# Minibinder against a Bacillaceae DUF3168 domain-containing protein

## Target and site

The target was a DUF3168 domain-containing protein from Bacillaceae; the sequence used may be one domain of it. The binder was a 73-residue minibinder. Every structure and every outcome on this page was computed by a prediction model, and none has been tested at the bench.

Target sequence: MIPTELQDGLKERVLKIFEGDLFKNPKGESVPLQVFEQHLPQKKSKDDDPVPYVMVQLNYGEQKTPADQHKAPVLFVVGVFYDSPDNQGHKEVMGIINKLFEDFSRQPVQDDRFEIDFPIRWGLHEEDVAPYYYGAVETTWKLPTIRREDLEDYS

Starting binder sequence: SLKEIKKELKRLLYQQGGITEPAKDALAYLKSDQDDLSDEEIKEKLKEFLKKLMEAEPFYKDRYQEFIEALNQ

A model of the two together, with the target as the first chain:
């Protein structure tokens, strides 16, 4: 499936962007960034949340008319744990957001098949759930063109 | 407490992306000013949002049911 191939490729791309980077988890350990597709893992109510992470999330796809570009939004949800008394956990989220934004801006083409339809947007959620901090990067991707068979016959 | 339940529900919606219409609606309500409402009115409204969330996001159904049960206490 084309949209899930995009999602899988973007998961691998995010893993490469953050290769070697370490973040604090709720146990105080320095761990690699986790990358999930679509959903966070199911957990029991007593388990630790799966922070730090990026989650690559599909929403919908659209081709408004046969002549229009097929497009699909992809959301990159960011979650971190930050319990320092300086309350600067937004900077941890922004560090992840900035790396994603810079990477996508420098190479807006994925797998030679998918291309970002600008703009790229980012945002922080309110700081009302400390010591957890969340944000997101919003992208839209042009999917491979599916040509009408009758139009190709006319060429 | 109700304050903690609201905080934890908000966090769940943030961490899951919140892309469905019921998730957006619930988050908008959680961020709204509720000074004119009693705790009981807030709890009943939250349960209505949670029921819609369970229908729209069945993958998270058990987590949303836990919130309903917490609100009933």
């Amino acid at each position: 499936m084309i949209p899930t191939e995009l999602q899988d490729g973007l998961k691998e791309r995010v893993l490469k962007i953050f290769e070697g980077d370490l973040f604090k988890n709720p146990k105080g350990e320095s761990v690699p960034l986790q990358v999930f597709e679509q959903h966070l893992p199911q957990k029991k109510s007593k388990d630790d949340d799966p922070v730090p992470y990026v989650m690559v999330q599909l929403n919908y796809g659209e081709q408004k008319t046969p002549a229009d570009q097929h497009k699909a939004p992809v959301l990159f949800v960011v979650g971190v744990f930050y319990d320092s008394p300086d309350n600067q956990g937004h900077k941890e989220v922004m560090g992840i957001i900035n790396k994603l934004f810079e990477d996508f801006s420098r190479q807006p083409v994925q797998d030679d098949r998918f291309e970002i339809d600008f703009p790229i947007r980012w945002g922080l959620h309110e700081e009302d759930v400390a010591p957890y901090y969340y944000g997101a990067v919003e992208t839209t991707w042009k999917l491979p063109t599916i040509r009408r068979e009758d139009l190709e016959d006319y060429s | 407490s109700l304050k903690e339940i609201k905080k934890e529900l908000k966090r769940l919606l943030y961490q899951q992306g919140g892309i469905t219409e019921p998730a957006k609606d619930a988050l908008a309500y959680l961020k709204s000013d509720q000074d004119d409402l009693s705790d009981e009115e807030i709890k009943e409204k939250l349960k209505e949002f949670l029921k819609k969330l369970m229908e729209a996001e069945p993958f998270y159904k058990d987590r949303y049911q836990e919130f309903i049960e917490a609100l009933n206490q």

The site on the target combined a strand surface (Y53, M55, Q57, L75, V77, Y132, Y134) with surrounding loops. One loop region, H125 to P131, carried the acidic residues E126 and D128; another held H39 to K43, and D49 lay nearby. The binder's helix 1 covered most of the strands, while its loop residues F59 and Y60 sat by H39. Each round tested substitutions on the parent sequence, meaning the best design so far.

## Round 1: K to R at 7, Q to Y at 15, F to T at 59

In helix 1, K7 packed on target V129 and its side chain hydrogen-bonded the backbone of A130. Q15 packed on L40 and Y134 and hydrogen-bonded Y134, while its backbone bonded Y53. Loop residue F59 packed on H39 and Q42. Our calculations indicated that the three substitutions together strongly disfavored complex formation with the target, so the parent sequence stayed. None of the new side chains was placed reliably. Y15 may have been too bulky for its spot, but the round cannot separate the three.

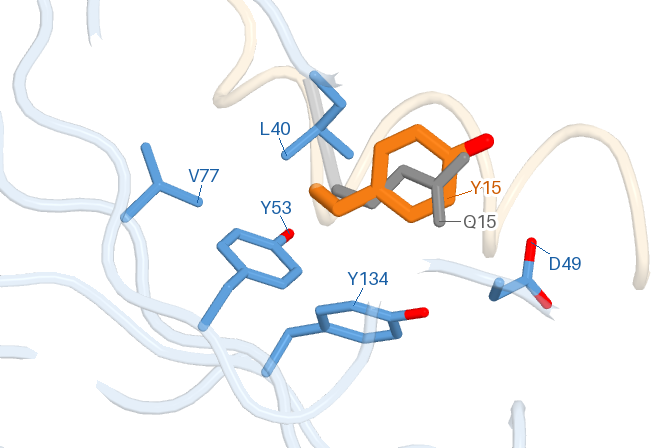
Q to Y at position 15, laid onto the earlier design's pose, with the old side chain gray, the new one orange and target residues L40, D49, Y53, V77 and Y134 blue. Dashes in these pictures mark polar contacts in a single prediction; the discussion ignores those that don't recur across predictions.

## Round 2: K to H at 10, Y to S at 60, R to G at 63

K10 in helix 1 formed a salt bridge with target D128, and Y60 hydrogen-bonded H39. R63 in helix 4 sat near K43, a like charge. Our model estimated that the combined substitutions diminished binding, and the parent sequence was kept. The new residues had no dependable placement. Histidine is shorter than lysine and mostly uncharged, which may have weakened the pairing with D128, though the other two changes could also have contributed.

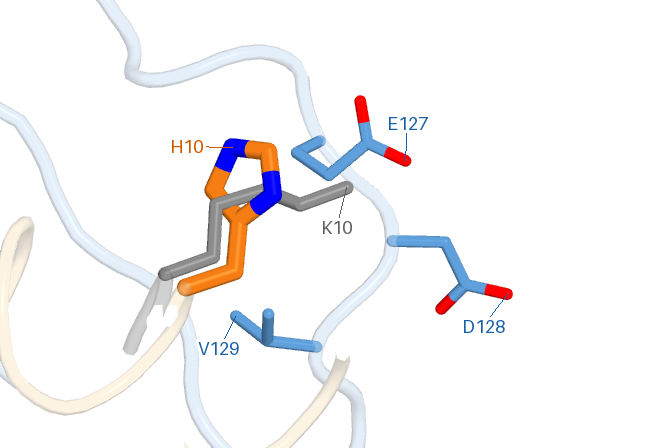
K to H at position 10, near target residues E127, D128 and V129.

## Round 3: R to H at 11

R11, in helix 1, formed a salt bridge with target D49, packed on V129, Y132 and Y134, and hydrogen-bonded Y134. Carrying H at position 11, the complex was predicted to be less stable than with the parent sequence, which remained in place. H11 could not be positioned with confidence. The likely reason is that histidine is smaller and carries less positive charge to offer D49.

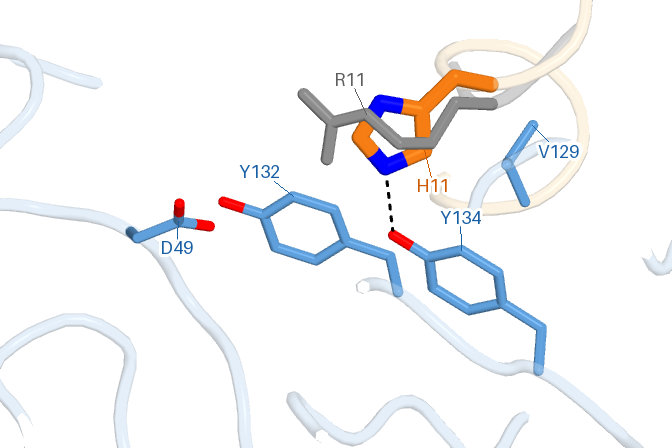
R to H at position 11, near target residues D49, V129, Y132 and Y134.

## Round 4: I to L at 19

I19, in the loop after helix 1, packed on target Q57 and N59. The L19 variant was predicted to leave this binder about as able to bind the target, and the parent sequence was not replaced. L19 kept no lasting contact of its own, but Y14 now packed on D128 and the backbone of G18 bonded Q57. Those gains may have offset the loss.

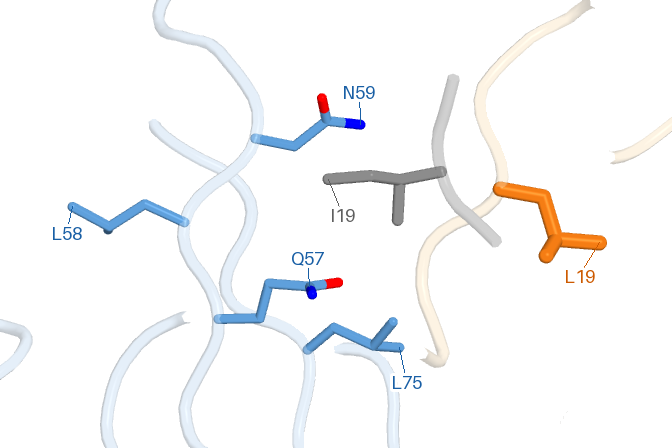
I to L at position 19, near target residues Q57, L58, N59 and L75.

## Round 5: R to E at 11, Q to L at 15, Y to L at 60

This round changed R11, with its D49 salt bridge and tyrosine contacts; Q15, bonded to target Y53 and Y134; and Y60, bonded to H39. Entry type: variant. Change: E11, L15 and L60. Predicted verdict: strongly destabilizing for binding. The parent sequence stood. No new side chain settled into a trustworthy position. Glutamate would face D49 with a like charge, a plausible cause of part of the drop, while both leucines gave up polar groups.

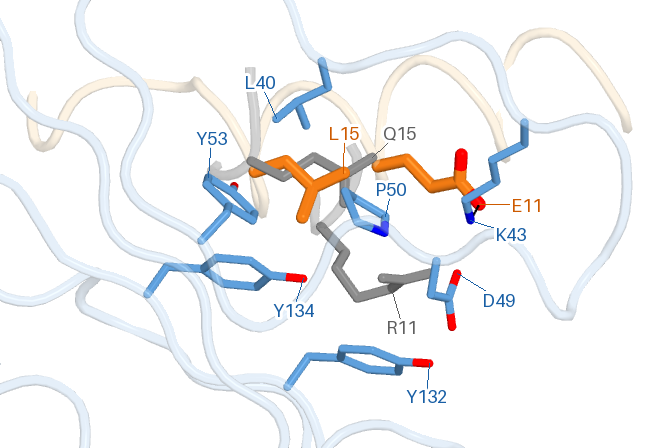
Q to L at position 15 and R to E at position 11, near target residues L40, K43, D49, P50, Y53, Y132 and Y134.

## Round 6: Y to N at 14, F to D at 59, R to Y at 63

Y14 in helix 1 packed on target H125, V129 and Y134 and hydrogen-bonded D128. F59 packed on H39 and Q42, and R63 lay near K43. Provided all three substitutions were present, the binder's hold on the target was expected to loosen markedly, so the parent sequence went forward unchanged. The replacements were all poorly resolved. N14 and D59 both swapped an aromatic ring for a small polar group, which probably cost packing; their shares are unknown.

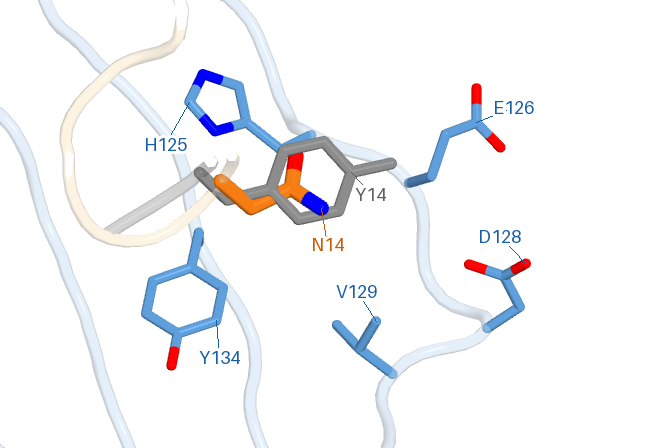
Y to N at position 14, near target residues H125, E126, D128, V129 and Y134.

## Round 7: Y to F at 60

Y60 hydrogen-bonded target H39, and this substitution removed only its hydroxyl. Our calculations indicated that F at position 60 disfavored complex formation with the target, and the parent sequence was retained. F60 had no clear placement. Since the ring was kept, the missing hydroxyl, and with it the bond to H39, is the likeliest reason.

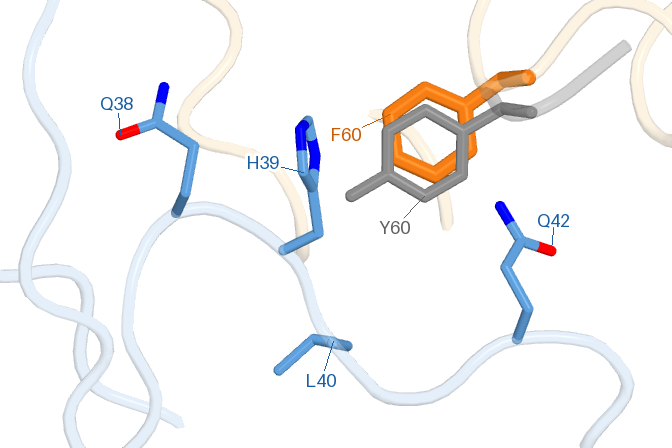
Y to F at position 60, near target residues Q38, H39, L40 and Q42.

## Round 8: R to I at 11, Q to F at 15, Y to L at 60

The same three positions as in round 5 changed again, this time all to hydrophobic residues. R11 had held target D49, Q15 had held Y53 and Y134, and Y60 had held H39. Our model estimated that the set sharply diminished binding; the parent sequence was unchanged. None of the three could be placed securely. Isoleucine has no charge to pair with D49, which may account for some of the loss.

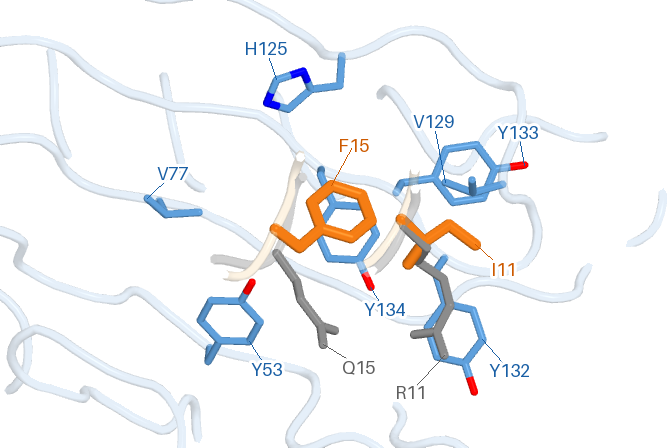
Q to F at position 15 and R to I at position 11, laid onto the earlier design's pose, near target residues Y53, V77, H125, V129, Y132, Y133 and Y134.

## Round 9: R to K at 11, Y to L at 14, F to S at 59

K11 kept the positive charge of R11 near target D49. L14 replaced the tyrosine that packed on H125, V129 and Y134 and bonded D128, and S59 replaced the phenylalanine against H39 and Q42. Carrying these substitutions, the complex was modelled as less stable than with the parent sequence, which was kept. The new contacts were too uncertain to read. L14 had no hydroxyl for D128 and S59 no ring for H39; either could have mattered.

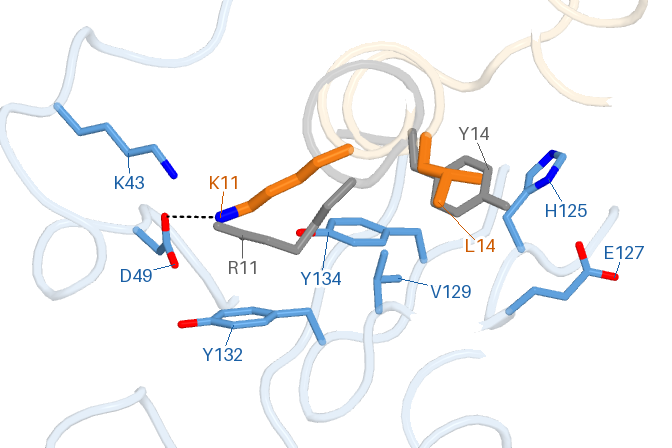
Y to L at position 14 and R to K at position 11, near target residues K43, D49, H125, E127, V129, Y132 and Y134.

## Round 10: K to N at 10, Q to T at 16, G to V at 17

K10 formed the salt bridge with target D128. Q16 bonded Q57 through its backbone, and G17 lightly touched M55, Q57, L75 and V77. The triple variant was predicted to leave this binder less able to bind the target, and the parent sequence carried on. Its new side chains were not confidently located. N10 lost the charge that paired with D128, a reasonable partial explanation, but V17 also added bulk beside the strands.

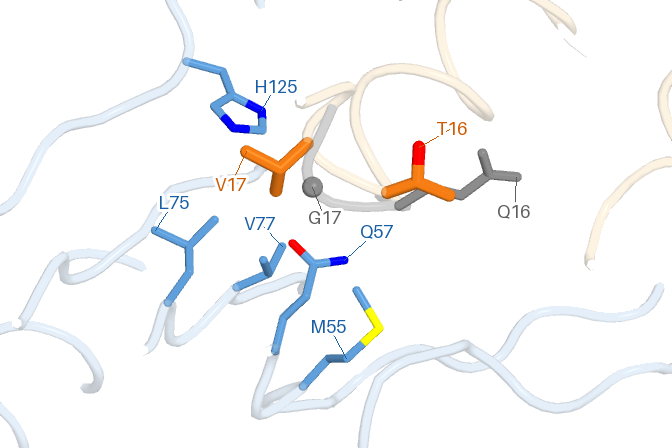
G to V at position 17 and Q to T at position 16, near target residues M55, Q57, L75, V77 and H125.

## Round 11: R to E at 11

Here the charge reversal at R11 was tested alone, against the same D49 salt bridge and the contacts with target V129, Y132 and Y134. Entry type: variant. Change: R to E at position 11. Predicted verdict: strongly destabilizing for binding. The parent sequence remained. E11 had no reliable position, and repulsion between its negative charge and D49 is the probable cause.

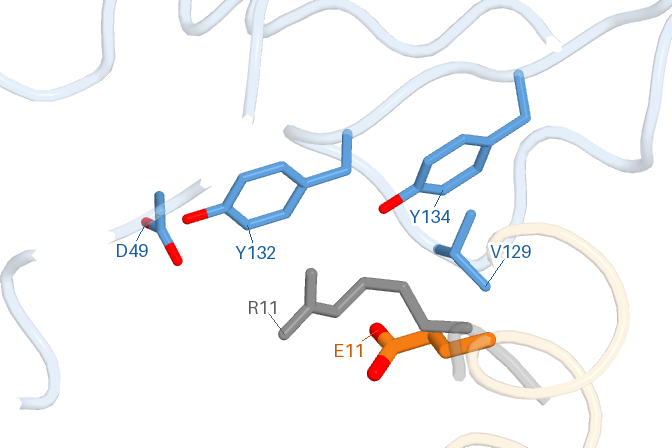
R to E at position 11, near target residues D49, V129, Y132 and Y134.

## Round 12: I to Q at 19

I19 packed on target Q57 and N59, both polar. Provided Q was present at position 19, the binder's hold on the target was expected to tighten, and this variant became the parent sequence. Q19 hydrogen-bonded both Q57 and N59 and packed on N59 and L75. A polar side chain probably suited these polar neighbors better than a purely greasy one.

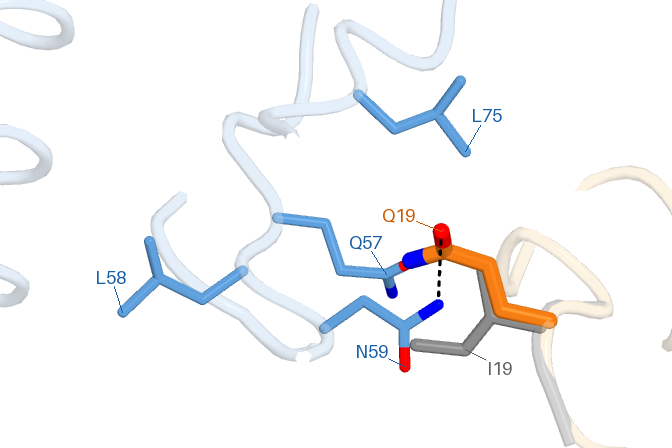
I to Q at position 19, near target residues Q57, L58, N59 and L75.

## Round 13: R to Q at 11, F to Q at 59

In the new parent sequence R11 kept its earlier contacts and also lay near target K43, while F59 packed on H39 and bonded Q42 through its backbone. Our calculations indicated that the two substitutions disfavored complex formation with the target, so they were dropped. Q11 still packed on V129, Y132 and Y134 and bonded Y134, and Q59 packed on and bonded H39. What disappeared was the D49 salt bridge and the Q42 bond, and the missing charge at position 11 may explain much of the result.

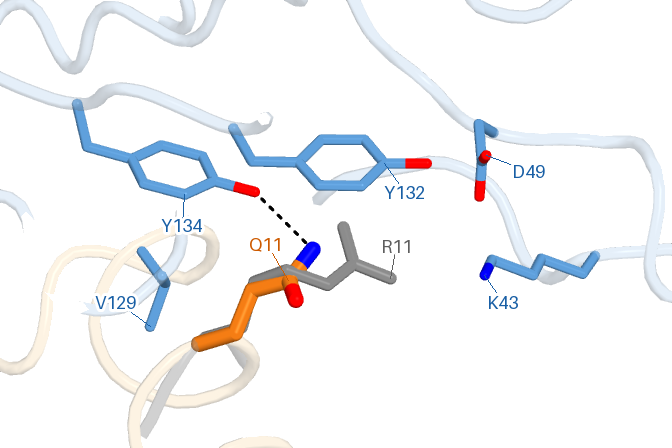
R to Q at position 11, near target residues K43, D49, V129, Y132 and Y134.

## Round 14: K to P at 7

K7 packed on target V129 and its side chain bonded the backbone of A130. Our model estimated that P at position 7 diminished binding, and the parent sequence held its place. P7 made only slight contact with D128 and V129. Proline has no long, charged side chain to reach A130, which fits the loss.

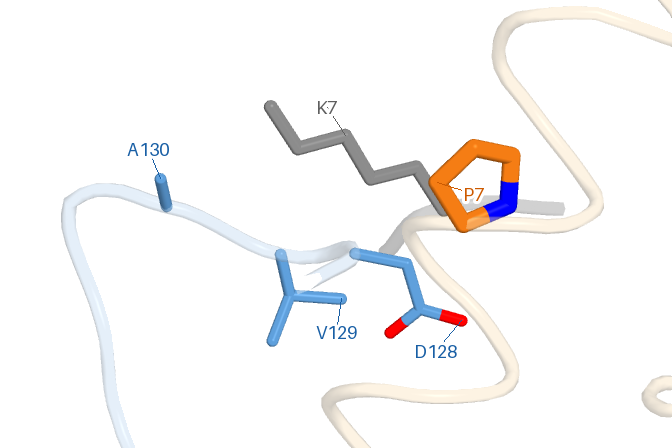
K to P at position 7, near target residues D128, V129 and A130.

## Round 15: Q to K at 16, Y to I at 60

Q16 bonded target Q57 through its backbone, and Y60 bonded H39. Carrying both substitutions, the complex was predicted to be less stable than with the parent sequence, which was kept. K16 retained the backbone bond, whereas I60 held no lasting contact. The loss of the polar group at position 60 is the more visible change, though K16 cannot be cleared.

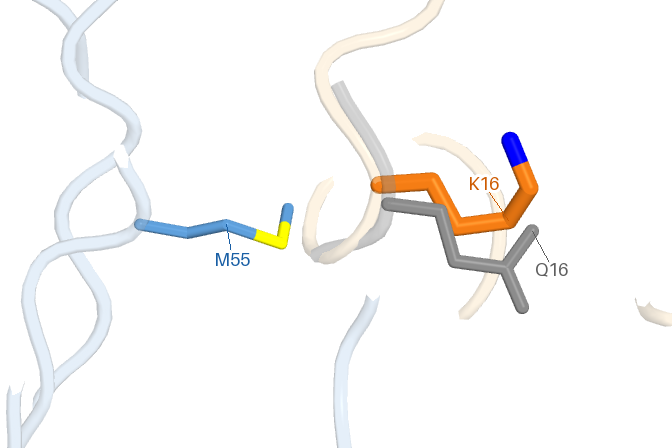
Q to K at position 16, near target residue M55.

## Round 16: G to Q at 17, Q to Y at 19

G17 lay lightly against target M55, Q57, L75 and V77, and Q19 bonded Q57 and N59. The double variant was predicted to leave this binder far less able to bind the target, and the parent sequence stayed. Neither new residue was confidently placed. Both were larger than what they replaced, so crowding is possible, but the two effects cannot be separated.

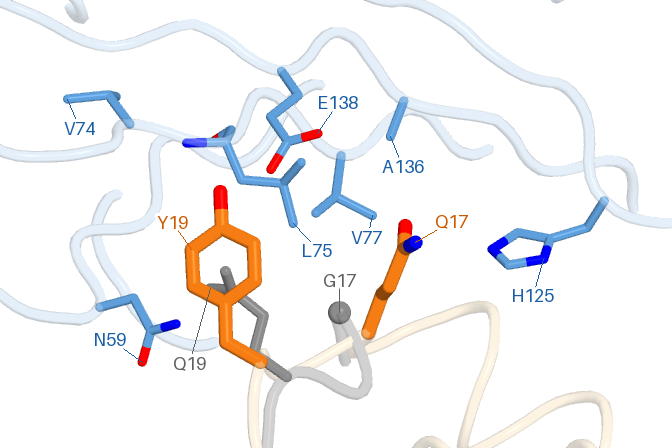
Q to Y at position 19 and G to Q at position 17, near target residues N59, V74, L75, V77, H125, A136 and E138.

## Round 17: K to R at 7, Q to M at 16

K7 bonded the backbone of target A130, and Q16 bonded Q57 through its own backbone. Entry type: variant. Change: R7 and M16. Predicted verdict: stabilizing for binding. This pair entered the parent sequence. R7 now bonded the backbones of both V129 and A130, M16 kept its backbone bond, and Y60 gained a bond to the backbone of L40. Arginine's larger polar group may have helped, but M16 was never tested apart from it.

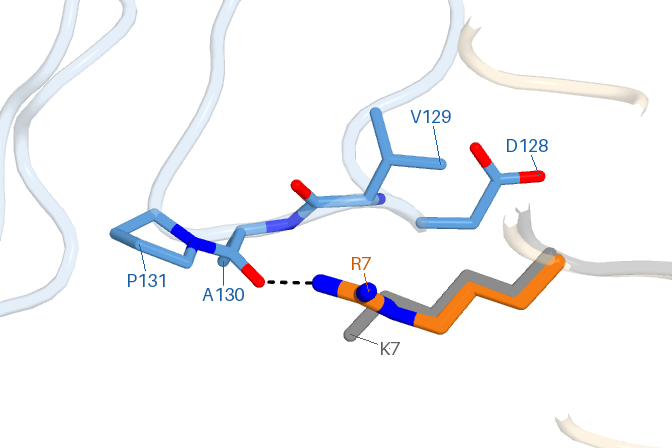
K to R at position 7, near target residues D128, V129, A130 and P131.

## Round 18: E to D at 57, F to Y at 59, E to D at 69

F59 packed on target H39 and Q42, while E57 and E69 made no lasting contact with the target. Provided all three substitutions were present, the binder's hold on the target was expected to tighten, and they joined the parent sequence. Y59 kept the packing, bonded the backbone of L40 through its side chain, and bonded Q42 through its backbone. The added hydroxyl is a likely contributor; D57 and D69 still touched nothing, so their part is unclear.

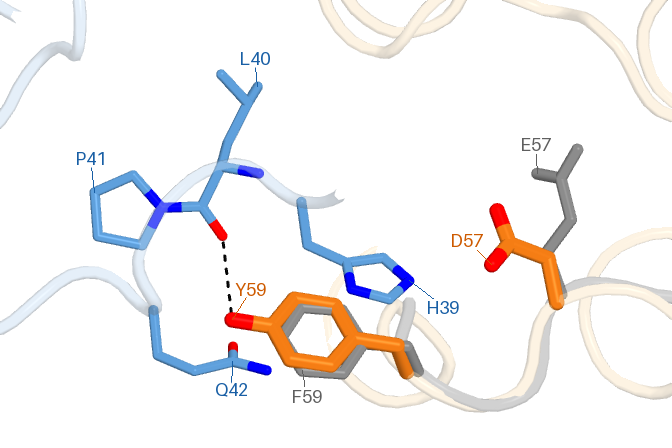
F to Y at position 59 and E to D at position 57, near target residues H39, L40, P41 and Q42.

## Round 19: G to R at 17

G17 only grazed target M55, Q57, L75 and V77. Our calculations indicated that R at position 17 strongly disfavored complex formation with the target, leaving the parent sequence as it was. Yet R17 packed on L75 and V77 and formed a salt bridge with E138, so the contacts do not explain the drop. The large side chain may have carried a cost that they do not show.

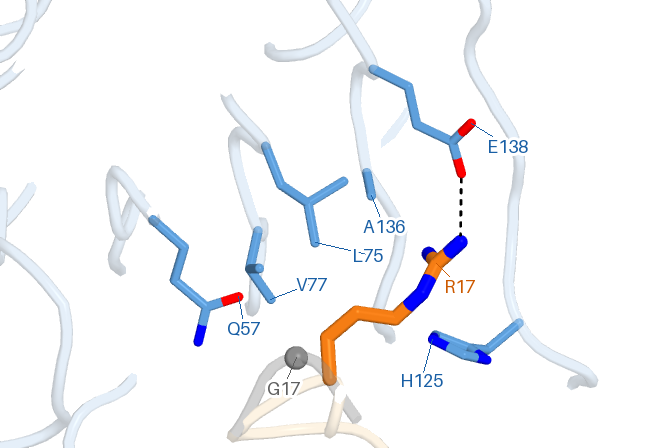
G to R at position 17, near target residues Q57, L75, V77, H125, A136 and E138.

## Final design

The best design was the parent sequence from round 18, with R7, M16, Q19, D57, Y59 and D69. It was predicted to bind far better than the starting design, and its modelled interface was confident.

Final binder sequence: SLKEIKRELKRLLYQMGGQTEPAKDALAYLKSDQDDLSDEEIKEKLKEFLKKLMEADPYYKDRYQEFIDALNQ

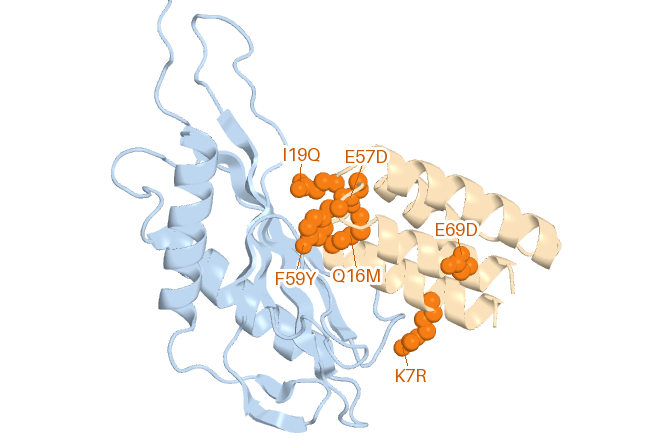
The whole final complex, with the target pale blue, the binder pale orange and the side chains that differ from the start as orange spheres.

## What this target wants from a binder

The predictions favored a basic residue at position 11 above all. It faced target D49 and the tyrosines Y132 and Y134; H and E each lost alone, E heavily, and Q, I and K lost in combinations. Position 7 favored a long basic side chain that reaches the backbone of V129 and A130. Proline failed there alone, while R appeared in both a losing and a winning set.

Position 19 favored a polar side chain of glutamine's size for Q57 and N59: Q won alone, and L changed little. Position 60 favored tyrosine with its hydroxyl, since F alone was worse. Position 59 probably favored an aromatic ring with a hydroxyl, although Y arrived with two other changes and T, D, S and Q lost only in company.

Position 17 favored glycine. R lost heavily alone despite new contacts, and V and Q sat in losing sets. K10 and Y14, both facing D128, and Q15, beside Y53 and Y134, are best left alone, although their replacements were only ever tested in groups. At position 16 the constant feature was the backbone bond to Q57, so the best side chain remains open.

The main things to avoid, on these predictions, are negative charge facing D49, bulk at position 17, and the loss of polar groups that meet H39, Q57 or N59.